The starting design is a 64-residue, four-helix minibinder set against a DUF3887 domain-containing protein from Helicobacter bilis.

Target sequence: MRKMFVSCVASAMLFGVFSGCGSAVPSCDDKAVQDVLTTIIQDQLDSMQIVRKDDDNMTYKYSTFMTEKVEEQAKKVVCKAQVAITDKRNNGVLSEQFIHYSARMTDDKQSVYVELLQPLSFGGFGFDDE

Starting binder sequence: SPEVERKYRENKRNAFRFFVKMRGMSEAEARELVDQPDFERKLRLMAEAMVNGGTVQDMVKKKQ

The two are predicted to dock like this:
Amino acid sequence: MRKMFVSCVASAMLFGVFSGCGSAVPSCDDKAVQDVLTTIIQDQLDSMQIVRKDDDNMTYKYSTFMTEKVEEQAKKVVCKAQVAITDKRNNGVLSEQFIHYSARMTDDKQSVYVELLQPLSFGGFGFDDE
Amino acid sequence: SPEVERKYRENKRNAFRFFVKMRGMSEAEARELVDQPDFERKLRLMAEAMVNGGTVQDMVKKKQ
Repeated sequence: MRKMFVSCVASAMLFGVFSGCGSAVPSCDDKAVQDVLTTIIQDQLDSMQIVRKDDDNMTYKYSTFMTEKVEEQAKKVVCKAQVAITDKRNNGVLSEQFIHYSARMTDDKQSVYVELLQPLSFGGFGFDDE
Repeated sequence: SPEVERKYRENKRNAFRFFVKMRGMSEAEARELVDQPDFERKLRLMAEAMVNGGTVQDMVKKKQ
């Protein structure tokens, strides 16, 4: 079984691909975009030894989606959203922080390309002694 | 760059605190981890992205 290696280009065969709805720019809340974000975030957390990539106890939820910019010639949307990372074993929130990302379709409209524009912050993981 | 160096030191301090407080490492184990050359390289990449802009994918991809 081969693991996902790199999230530079998210590729998925989406049922919506053949619809031809006319929008060449993804929405910030598109499911395919969120799936790629989760992969990117998982890879980052694993590389920094915060959460192992194979830890299936973590859930990733996105909310508070905001469109910051649409670059129409590049077919790219620049987004802000909140990610909530929770451990389902104890319902504990590991992190709740805003992220900035961009998304665009490949020219063949078969996949989305997502970039996380800032790393997750260690300070965004709940270790405040409040 | 002085800005990147400052961000790197901040990131390293925060990583040390995370491993001690949230992962229950001893201070000695956390110090050893954050001082590993490969981990320091990742902290510098994170700092560069935070200060100068850049994608997180570039940071993650360098390990594979």

Binder helix 1 lies against the target's Gln49, Ile50 and an aromatic stretch containing Phe122, Phe125 and Phe127. Helix 2 touches target Gln49, while helix 3 covers target Met48 and Pro119. Helix 4 begins with hydrogen bonds to the backbone of target Val114 and Leu116, and rests against the target helix bearing Ile40, Asp43 and Gln44.

All the complexes described here are computed models, so every outcome is a prediction and not a measurement. Each mutant is compared with the reference, the best design up to that point, and changes always refer to binder residues.

## Mutant 1: Val60Leu

Val60, in helix 4, rests against target Asp43 and Gln44. Replacing it with leucine is predicted to improve binding greatly. Leu60 keeps both partners, while binder Gln57 gains a hydrogen bond to the backbone of target Leu116 and binder Met59 reaches target Pro119. The longer side chain probably seats the whole helix better. This mutant becomes the reference.

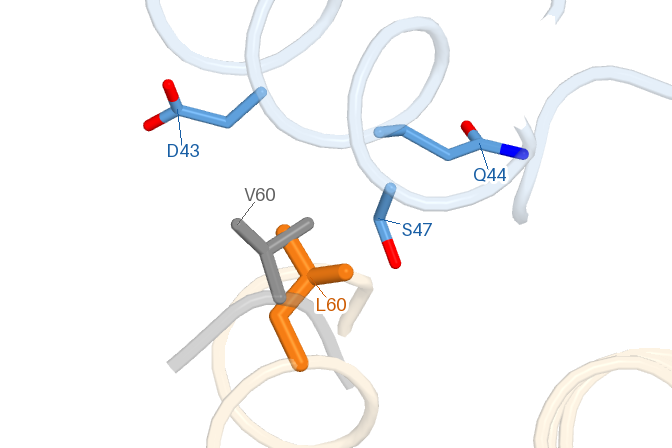
Val60Leu, with the old side chain in gray, the new one in orange, and target Asp43, Gln44 and Ser47 in blue. In every panel, a dashed line is a polar contact in that particular model; the text counts only contacts that most of the models share.

## Mutant 2: Asn14Asp + Leu33Phe + Phe39Val + Val56Trp

Asn14 touches target Phe122 and Gly123, Leu33 meets target Gln49, and Phe39 covers target Met48. Val56 sits among target Ile40, Gln44, Leu116 and Pro119, sharing a backbone hydrogen bond with Leu116. The predicted effect is strongly negative, and the binder can no longer be placed reliably. Tryptophan may be too large for the enclosed valine site, but any of the four changes could contribute.

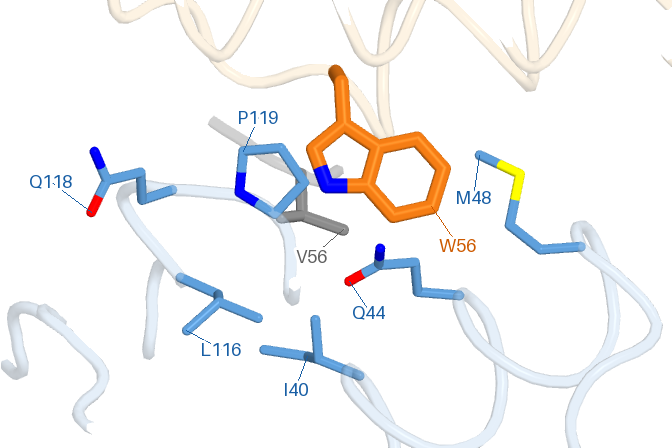
Val56Trp laid onto the reference pose, among target Ile40, Gln44, Leu116 and Pro119.

## Mutant 3: Gln57Asn

Gln57, in helix 4, touches target Ile40 and Glu115 and hydrogen-bonds to the backbone of target Val114 and Leu116. Shortening it leaves predicted binding about the same. Asn57 gives up Ile40 but keeps the other contacts, so the smaller amide appears to be an adequate substitute. The reference retains glutamine.

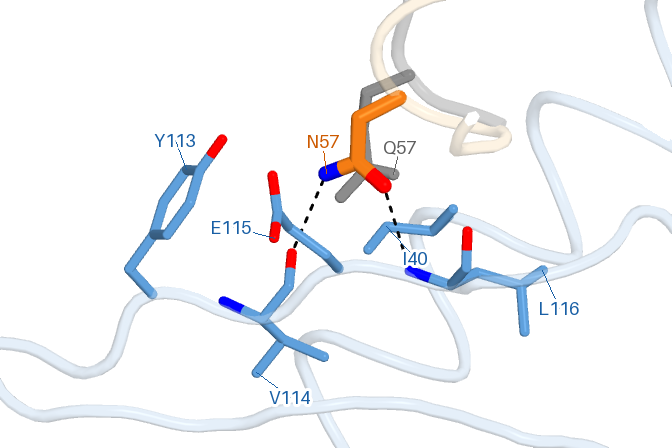
Gln57Asn beside target Ile40, Val114, Glu115 and Leu116.

## Mutant 4: Thr55Ala

Thr55, in the loop before helix 4, lies against target Glu115. Alanine here is expected to hurt badly. It still touches Glu115, but binder Asp58 now sits close to that like-charged residue, and helix 4 loses contacts with target Ile40, Asp43 and Pro119. A hydroxyl just before a helix often caps its first turn, and removing it may unsettle helix 4. The change is dropped.

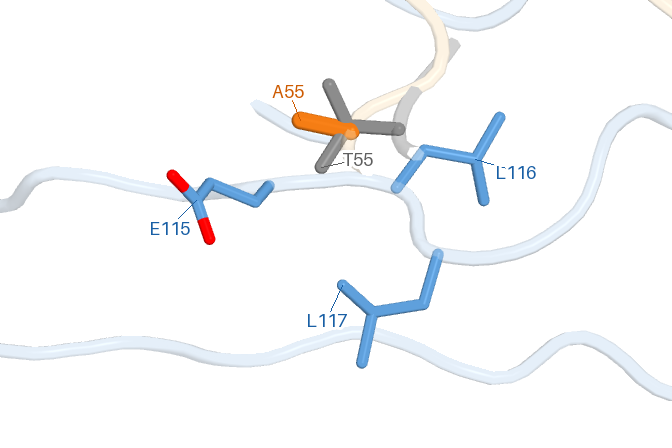
Thr55Ala beside target Glu115, Leu116 and Leu117.

## Mutant 5: Asn11Glu

Asn11, in helix 1, only grazes target Phe122. With glutamate, the modelled interface improves. Glu11 lies against target Ser121 and hydrogen-bonds both to it and to the backbone of Phe122, a residue that binder Phe39 now also touches. The added length probably brings a good hydrogen-bond acceptor within reach of these donors. Glu11 joins Leu60 in the reference.

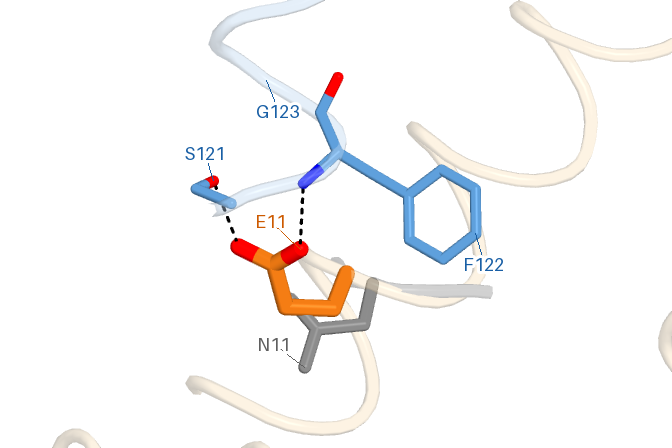
Asn11Glu beside target Ser121, Phe122 and Gly123.

## Mutant 6: Asn14Asp + Phe18Leu + Leu33Arg + Met59Gly

Asn14 contacts target Phe122 and Gly123, and Phe18 nestles among target Ile50, Phe122 and Phe125. Leu33 brushes target Gln49, while Met59 touches target Gln44 and Pro119. Together the changes are predicted to impair binding severely, and none is kept.

Asp14 and Leu18 retain the old partners, Arg33 hydrogen-bonds to Gln49, and Gly59 forms a backbone hydrogen bond with target Val114. Binder Val56, however, loses target Ile40 and Gln44. The new polar contacts may not make up for reduced nonpolar packing, though the individual effects cannot be separated.

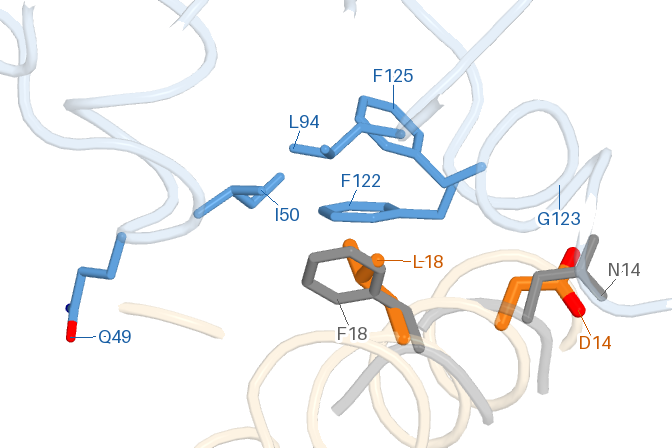
Phe18Leu and Asn14Asp near target Ile50, Phe122, Gly123 and Phe125.

## Mutant 7: Gln57Trp

Gln57 touches target Ile40 and bonds to the backbone of target Val114 and Leu116. With tryptophan, the modelled interface deteriorates sharply. Trp57 finds no stable partner, and neighbouring Val56 loses target Ile40. The bulky indole may disturb the seating of helix 4, so the missing hydrogen bonds need not be the cause. Glutamine stays.

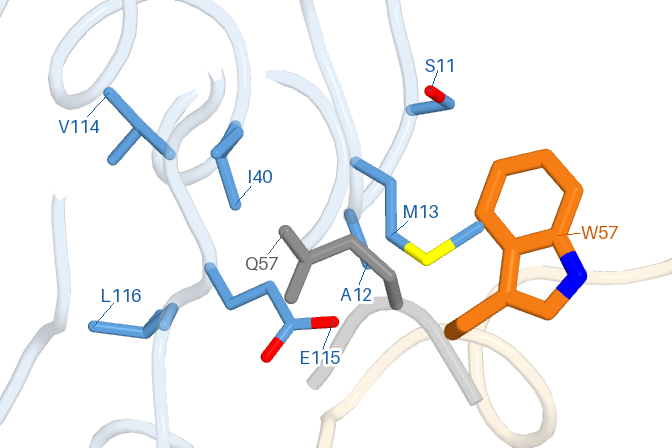
Gln57Trp with target Ile40, Val114, Glu115 and Leu116.

## Mutant 8: Glu11Val

Glu11 hydrogen-bonds to target Ser121 and the backbone of target Phe122. The predicted effect of valine is negative. Val11 leans on Phe122, but its side chain can form neither bond, and binder Phe39 shifts from Phe122 to target Gln49. Nonpolar contact seems a poor substitute at this polar site, and the reference is unchanged.

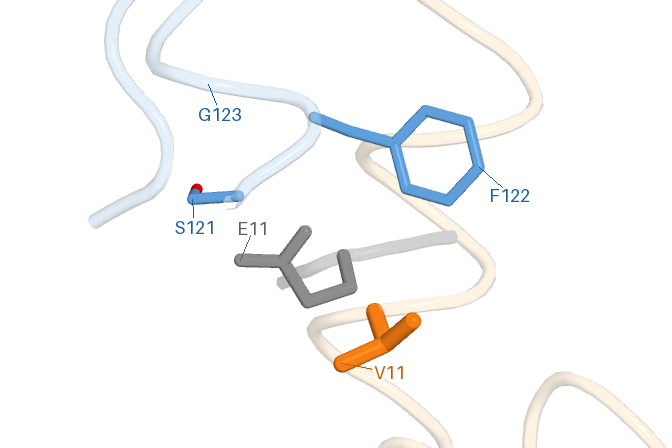
Glu11Val next to target Ser121, Phe122 and Gly123.

## Mutant 9: Leu60Phe

Leu60 sits on target Asp43 and Gln44. The phenylalanine mutant is predicted to bind worse. Its ring additionally reaches target Ser47, Met48 and Pro119, but binder Val56 loses target Ile40, Gln44 and the backbone bond to Leu116. The larger residue apparently gains its contacts by displacing the start of its own helix. Leucine is retained.

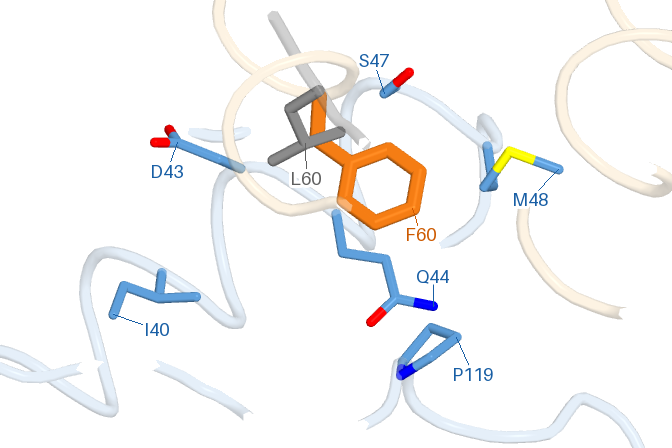
Leu60Phe among target Asp43, Gln44, Ser47, Met48 and Pro119.

## Mutant 10: Glu11Asp

This change keeps the charge of Glu11 but shortens its reach toward target Ser121 and Phe122 by one methylene. It is expected to hurt. Asp11 makes only faint contact with those residues and forms neither hydrogen bond, suggesting that the carboxylate is useful only when it extends far enough. Glutamate remains.

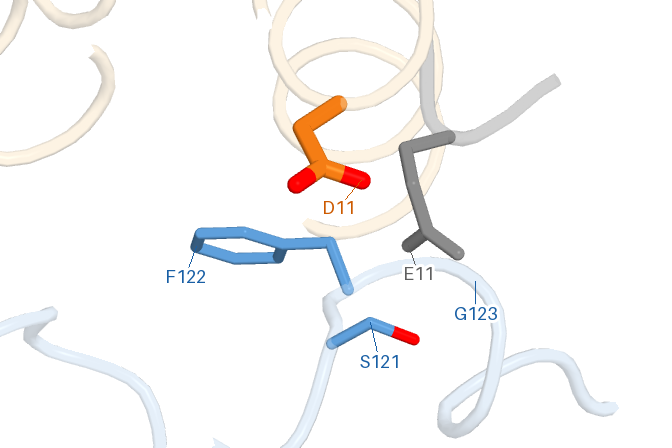
Glu11Asp with target Ser121, Phe122 and Gly123.

## Mutant 11: Met46Ile

Met46, in helix 3, lies among target Met48, Pro119 and Phe122. Isoleucine is predicted to impair binding and is not adopted. Ile46 keeps the first two partners but loses Phe122, and binder Lys42 comes away from target Met48. A side chain branched close to the backbone may fit awkwardly in this space.

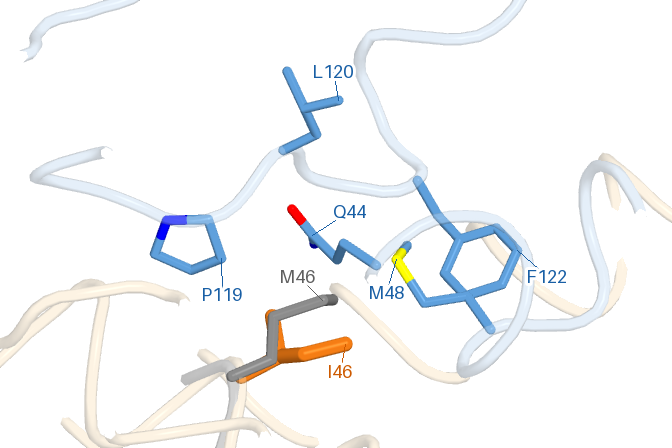
Met46Ile among target Met48, Pro119 and Phe122.

## Mutant 12: Leu60Thr

Leu60, against target Asp43 and Gln44, gives way to a smaller, polar residue. The mutant is predicted to bind far worse. The binder shifts on the target, leaving Thr60 skimming target Ser111, Val112 and Tyr113. Binder Phe39 and Lys42 lose target Met48, and Val56 no longer rests against target Leu116. Threonine probably offers too little nonpolar bulk to hold the original placement. The reference stands.

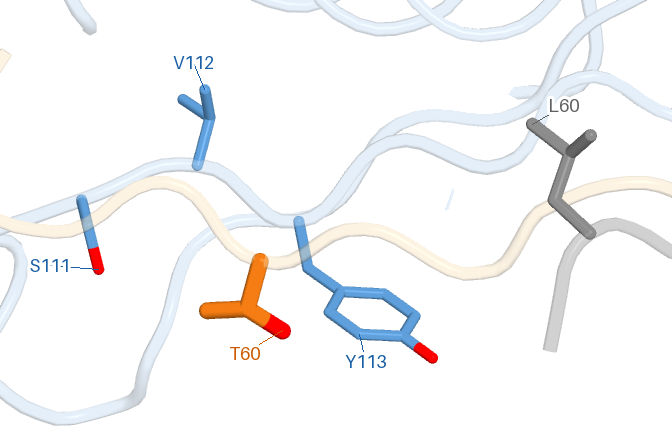
Leu60Thr near target Ser111, Val112 and Tyr113, with the reference binder laid onto the mutant's pose.

## Mutant 13: Met46Ser

Serine removes most of the Met46 side chain that touches target Met48, Pro119 and Phe122. The predicted effect is roughly neutral. Ser46 only brushes target Gln44, Pro119 and Leu120, so methionine's contacts appear dispensable. The isoleucine penalty therefore more likely reflects shape than lost packing. The reference keeps Met46.

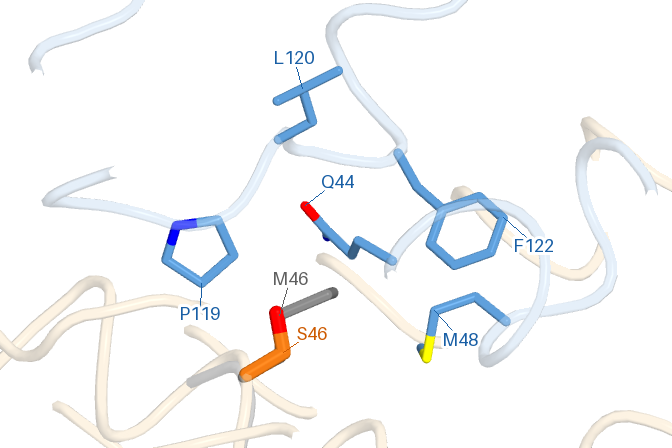
Met46Ser with target Gln44, Met48, Pro119, Leu120 and Phe122.

## Mutant 14: Glu11Ile + Asn14Asp + Arg17Glu + Leu60Tyr

Glu11 bonds to target Ser121 and Phe122, Asn14 touches target Phe122 and Gly123, Arg17 has no stable partner, and Leu60 meets target Asp43 and Gln44. The modelled interface deteriorates greatly, and the set is discarded.

Ile11 touches Phe122 without hydrogen bonds, Asp14 scarcely reaches it, and Glu17 remains unengaged. Tyr60 exchanges Asp43 for target Ser47, while binder Lys42 loses its bond to the Ser47 backbone. Earlier single changes make positions 11 and 60 plausible causes, without excluding the others.

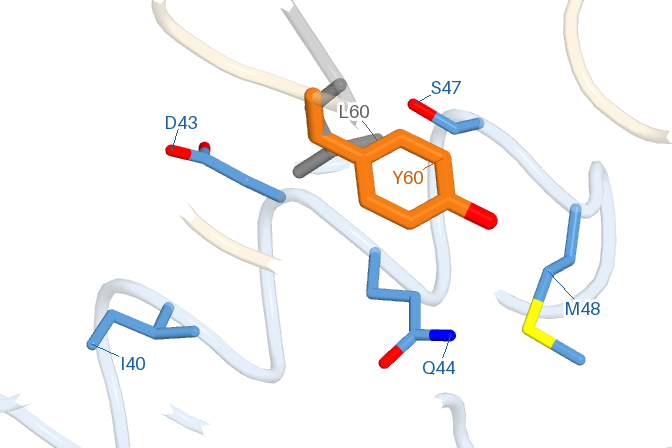
Leu60Tyr beside target Asp43, Gln44 and Ser47.

## Mutant 15: Glu11His + Asn14Ala + Phe19Val + Thr55Ser

Glu11 and Asn14 engage the target from Ser121 to Gly123, Phe19 touches target Gln49 and Phe122, and Thr55 touches target Glu115. This combination is expected to hurt greatly and is not carried forward.

His11 hydrogen-bonds to Ser121 and the backbone of Phe122 and Gly123, and Ala14 keeps its neighbours. Val19 and Ser55 make only glancing contacts, and binder Ala15 and Phe18 both lose Phe122. Looser packing around that ring may outweigh the hydrogen bonds, though no single change can be blamed.

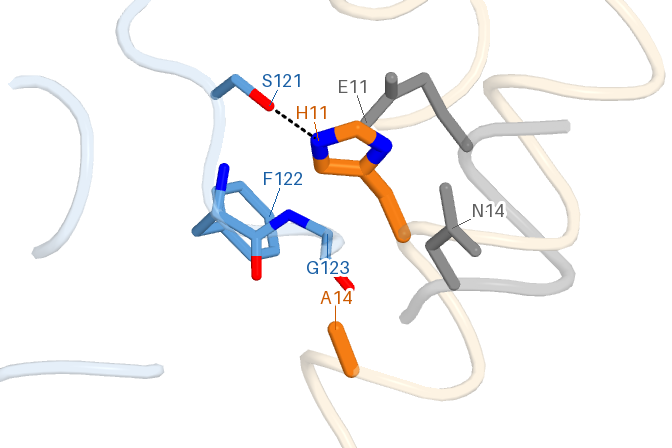
Glu11His and Asn14Ala beside target Ser121, Phe122 and Gly123.

## Mutant 16: Ala49Asn

Ala49, in helix 3, touches target Pro119. Asparagine is expected neither to help nor to hurt. Asn49 keeps the same contact and adds no hydrogen bond to the target, which suggests room for an amide but no partner for it. Alanine stays in the reference.

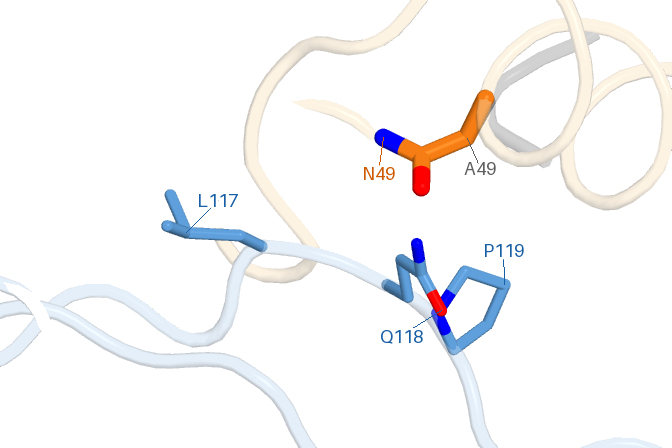
Ala49Asn beside target Leu117, Gln118 and Pro119.

## Mutant 17: Asp35Asn + Phe39Tyr + Thr55Ser + Lys63Ala

Phe39, in helix 3, touches target Met48 and Phe122, and Thr55 touches target Glu115. Asp35 in helix 2 and Lys63 in helix 4 make no lasting contact with the target. The mutant is predicted to bind better, and all four changes enter the reference.

Tyr39 leaves Phe122 but stays against Met48 and hydrogen-bonds to its backbone. Ser55 keeps the Glu115 contact and a hydroxyl that could cap helix 4. Asn35 remains unengaged, and Ala63 grazes target Ser47. The tyrosine bond is a plausible source of the gain, but no mutant isolates it.

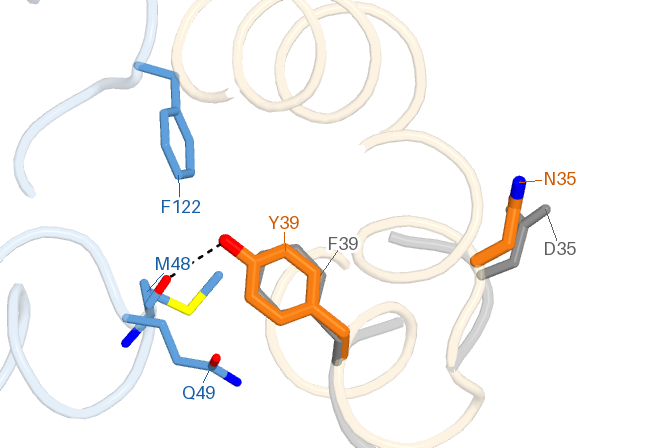
Phe39Tyr and Asp35Asn, shown with target Met48, Gln49 and Phe122.

## Mutant 18: Phe19Trp + Lys21Tyr + Met22Gln + Arg23Ala

In helix 1, Phe19 touches target Gln49 and Phe122, Lys21 brushes target Asp128, Met22 lies on target Gly126, and Arg23 bonds to the backbone of target Ile50. Predicted binding is essentially unchanged, so the reference stands.

Trp19 contacts Gln49 and Ile50, and Gln22 hydrogen-bonds to the backbone of target Leu94 and Gly126. Tyr21 and Ala23 have no stable partners. Gains and losses may cancel, or this end of the helix may simply be tolerant.

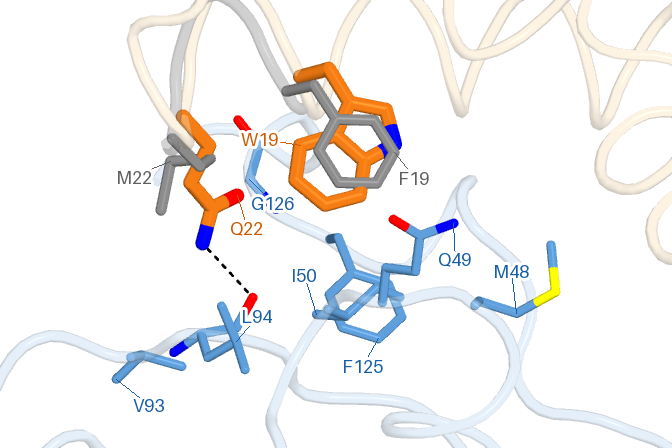
Met22Gln and Phe19Trp near target Gln49, Ile50, Leu94 and Gly126.

## Mutant 19: Gln57Phe

Gln57 still touches target Ile40 and bonds to the backbone of target Val114 and Leu116. With phenylalanine, the predicted effect is about neutral, and glutamine is kept. Phe57 has no lasting target contact and binder Ser55 loses target Glu115, so glutamine's hydrogen bonds appear inessential here. Unlike tryptophan, phenylalanine leaves binder Val56 against Ile40. That may explain the difference, although the two changes are made in different references.

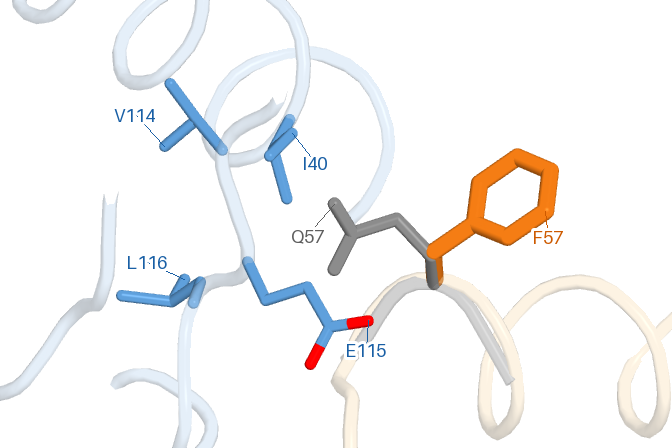
Gln57Phe near target Ile40, Val114, Glu115 and Leu116.

## The resulting design

The best design of the series is mutant 17, which is predicted to bind far better than the start. It carries Asn11Glu + Asp35Asn + Phe39Tyr + Thr55Ser + Val60Leu + Lys63Ala, and its interface is modelled with confidence.

Final binder sequence: SPEVERKYREEKRNAFRFFVKMRGMSEAEARELVNQPDYERKLRLMAEAMVNGGSVQDMLKKAQ

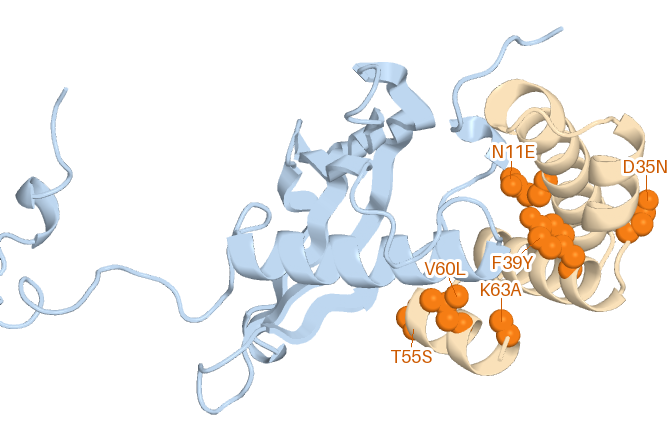
The whole final complex, with the target in pale blue, the binder in pale orange and side chains that differ from the start as orange spheres.

## What the target asks of a binder

The predictions favor a well-seated helix 4. Position 60 does best with leucine against target Asp43 and Gln44, ahead of valine, threonine or phenylalanine. Binder Val56 fits among target Ile40, Leu116 and Pro119 and bonds to the Leu116 backbone. It is never changed alone, but its contacts erode in several poorer mutants. Just before it, position 55 appears to need a small hydroxyl-bearing residue, threonine or serine.

In helix 1, the models favor glutamate at position 11, long enough to hydrogen-bond to target Ser121 and the Phe122 backbone. Binder Phe18, Phe19 and Leu43 supply nonpolar cover around target Met48, Ile50 and Phe122. Tyrosine at position 39 adds a bond to the Met48 backbone, although its benefit is seen only in combination. Positions 46, 49 and 57 and the end of helix 1 allow some variation.

The predictions argue against valine or aspartate at binder position 11, isoleucine at 46, alanine at 55 and tryptophan at 57. Asn14Asp appears only in strongly unfavorable combinations, so its own effect is unresolved. More generally, they disfavor adding contacts at the cost of loosening binder Val56 or the packing around target Met48 and Phe122.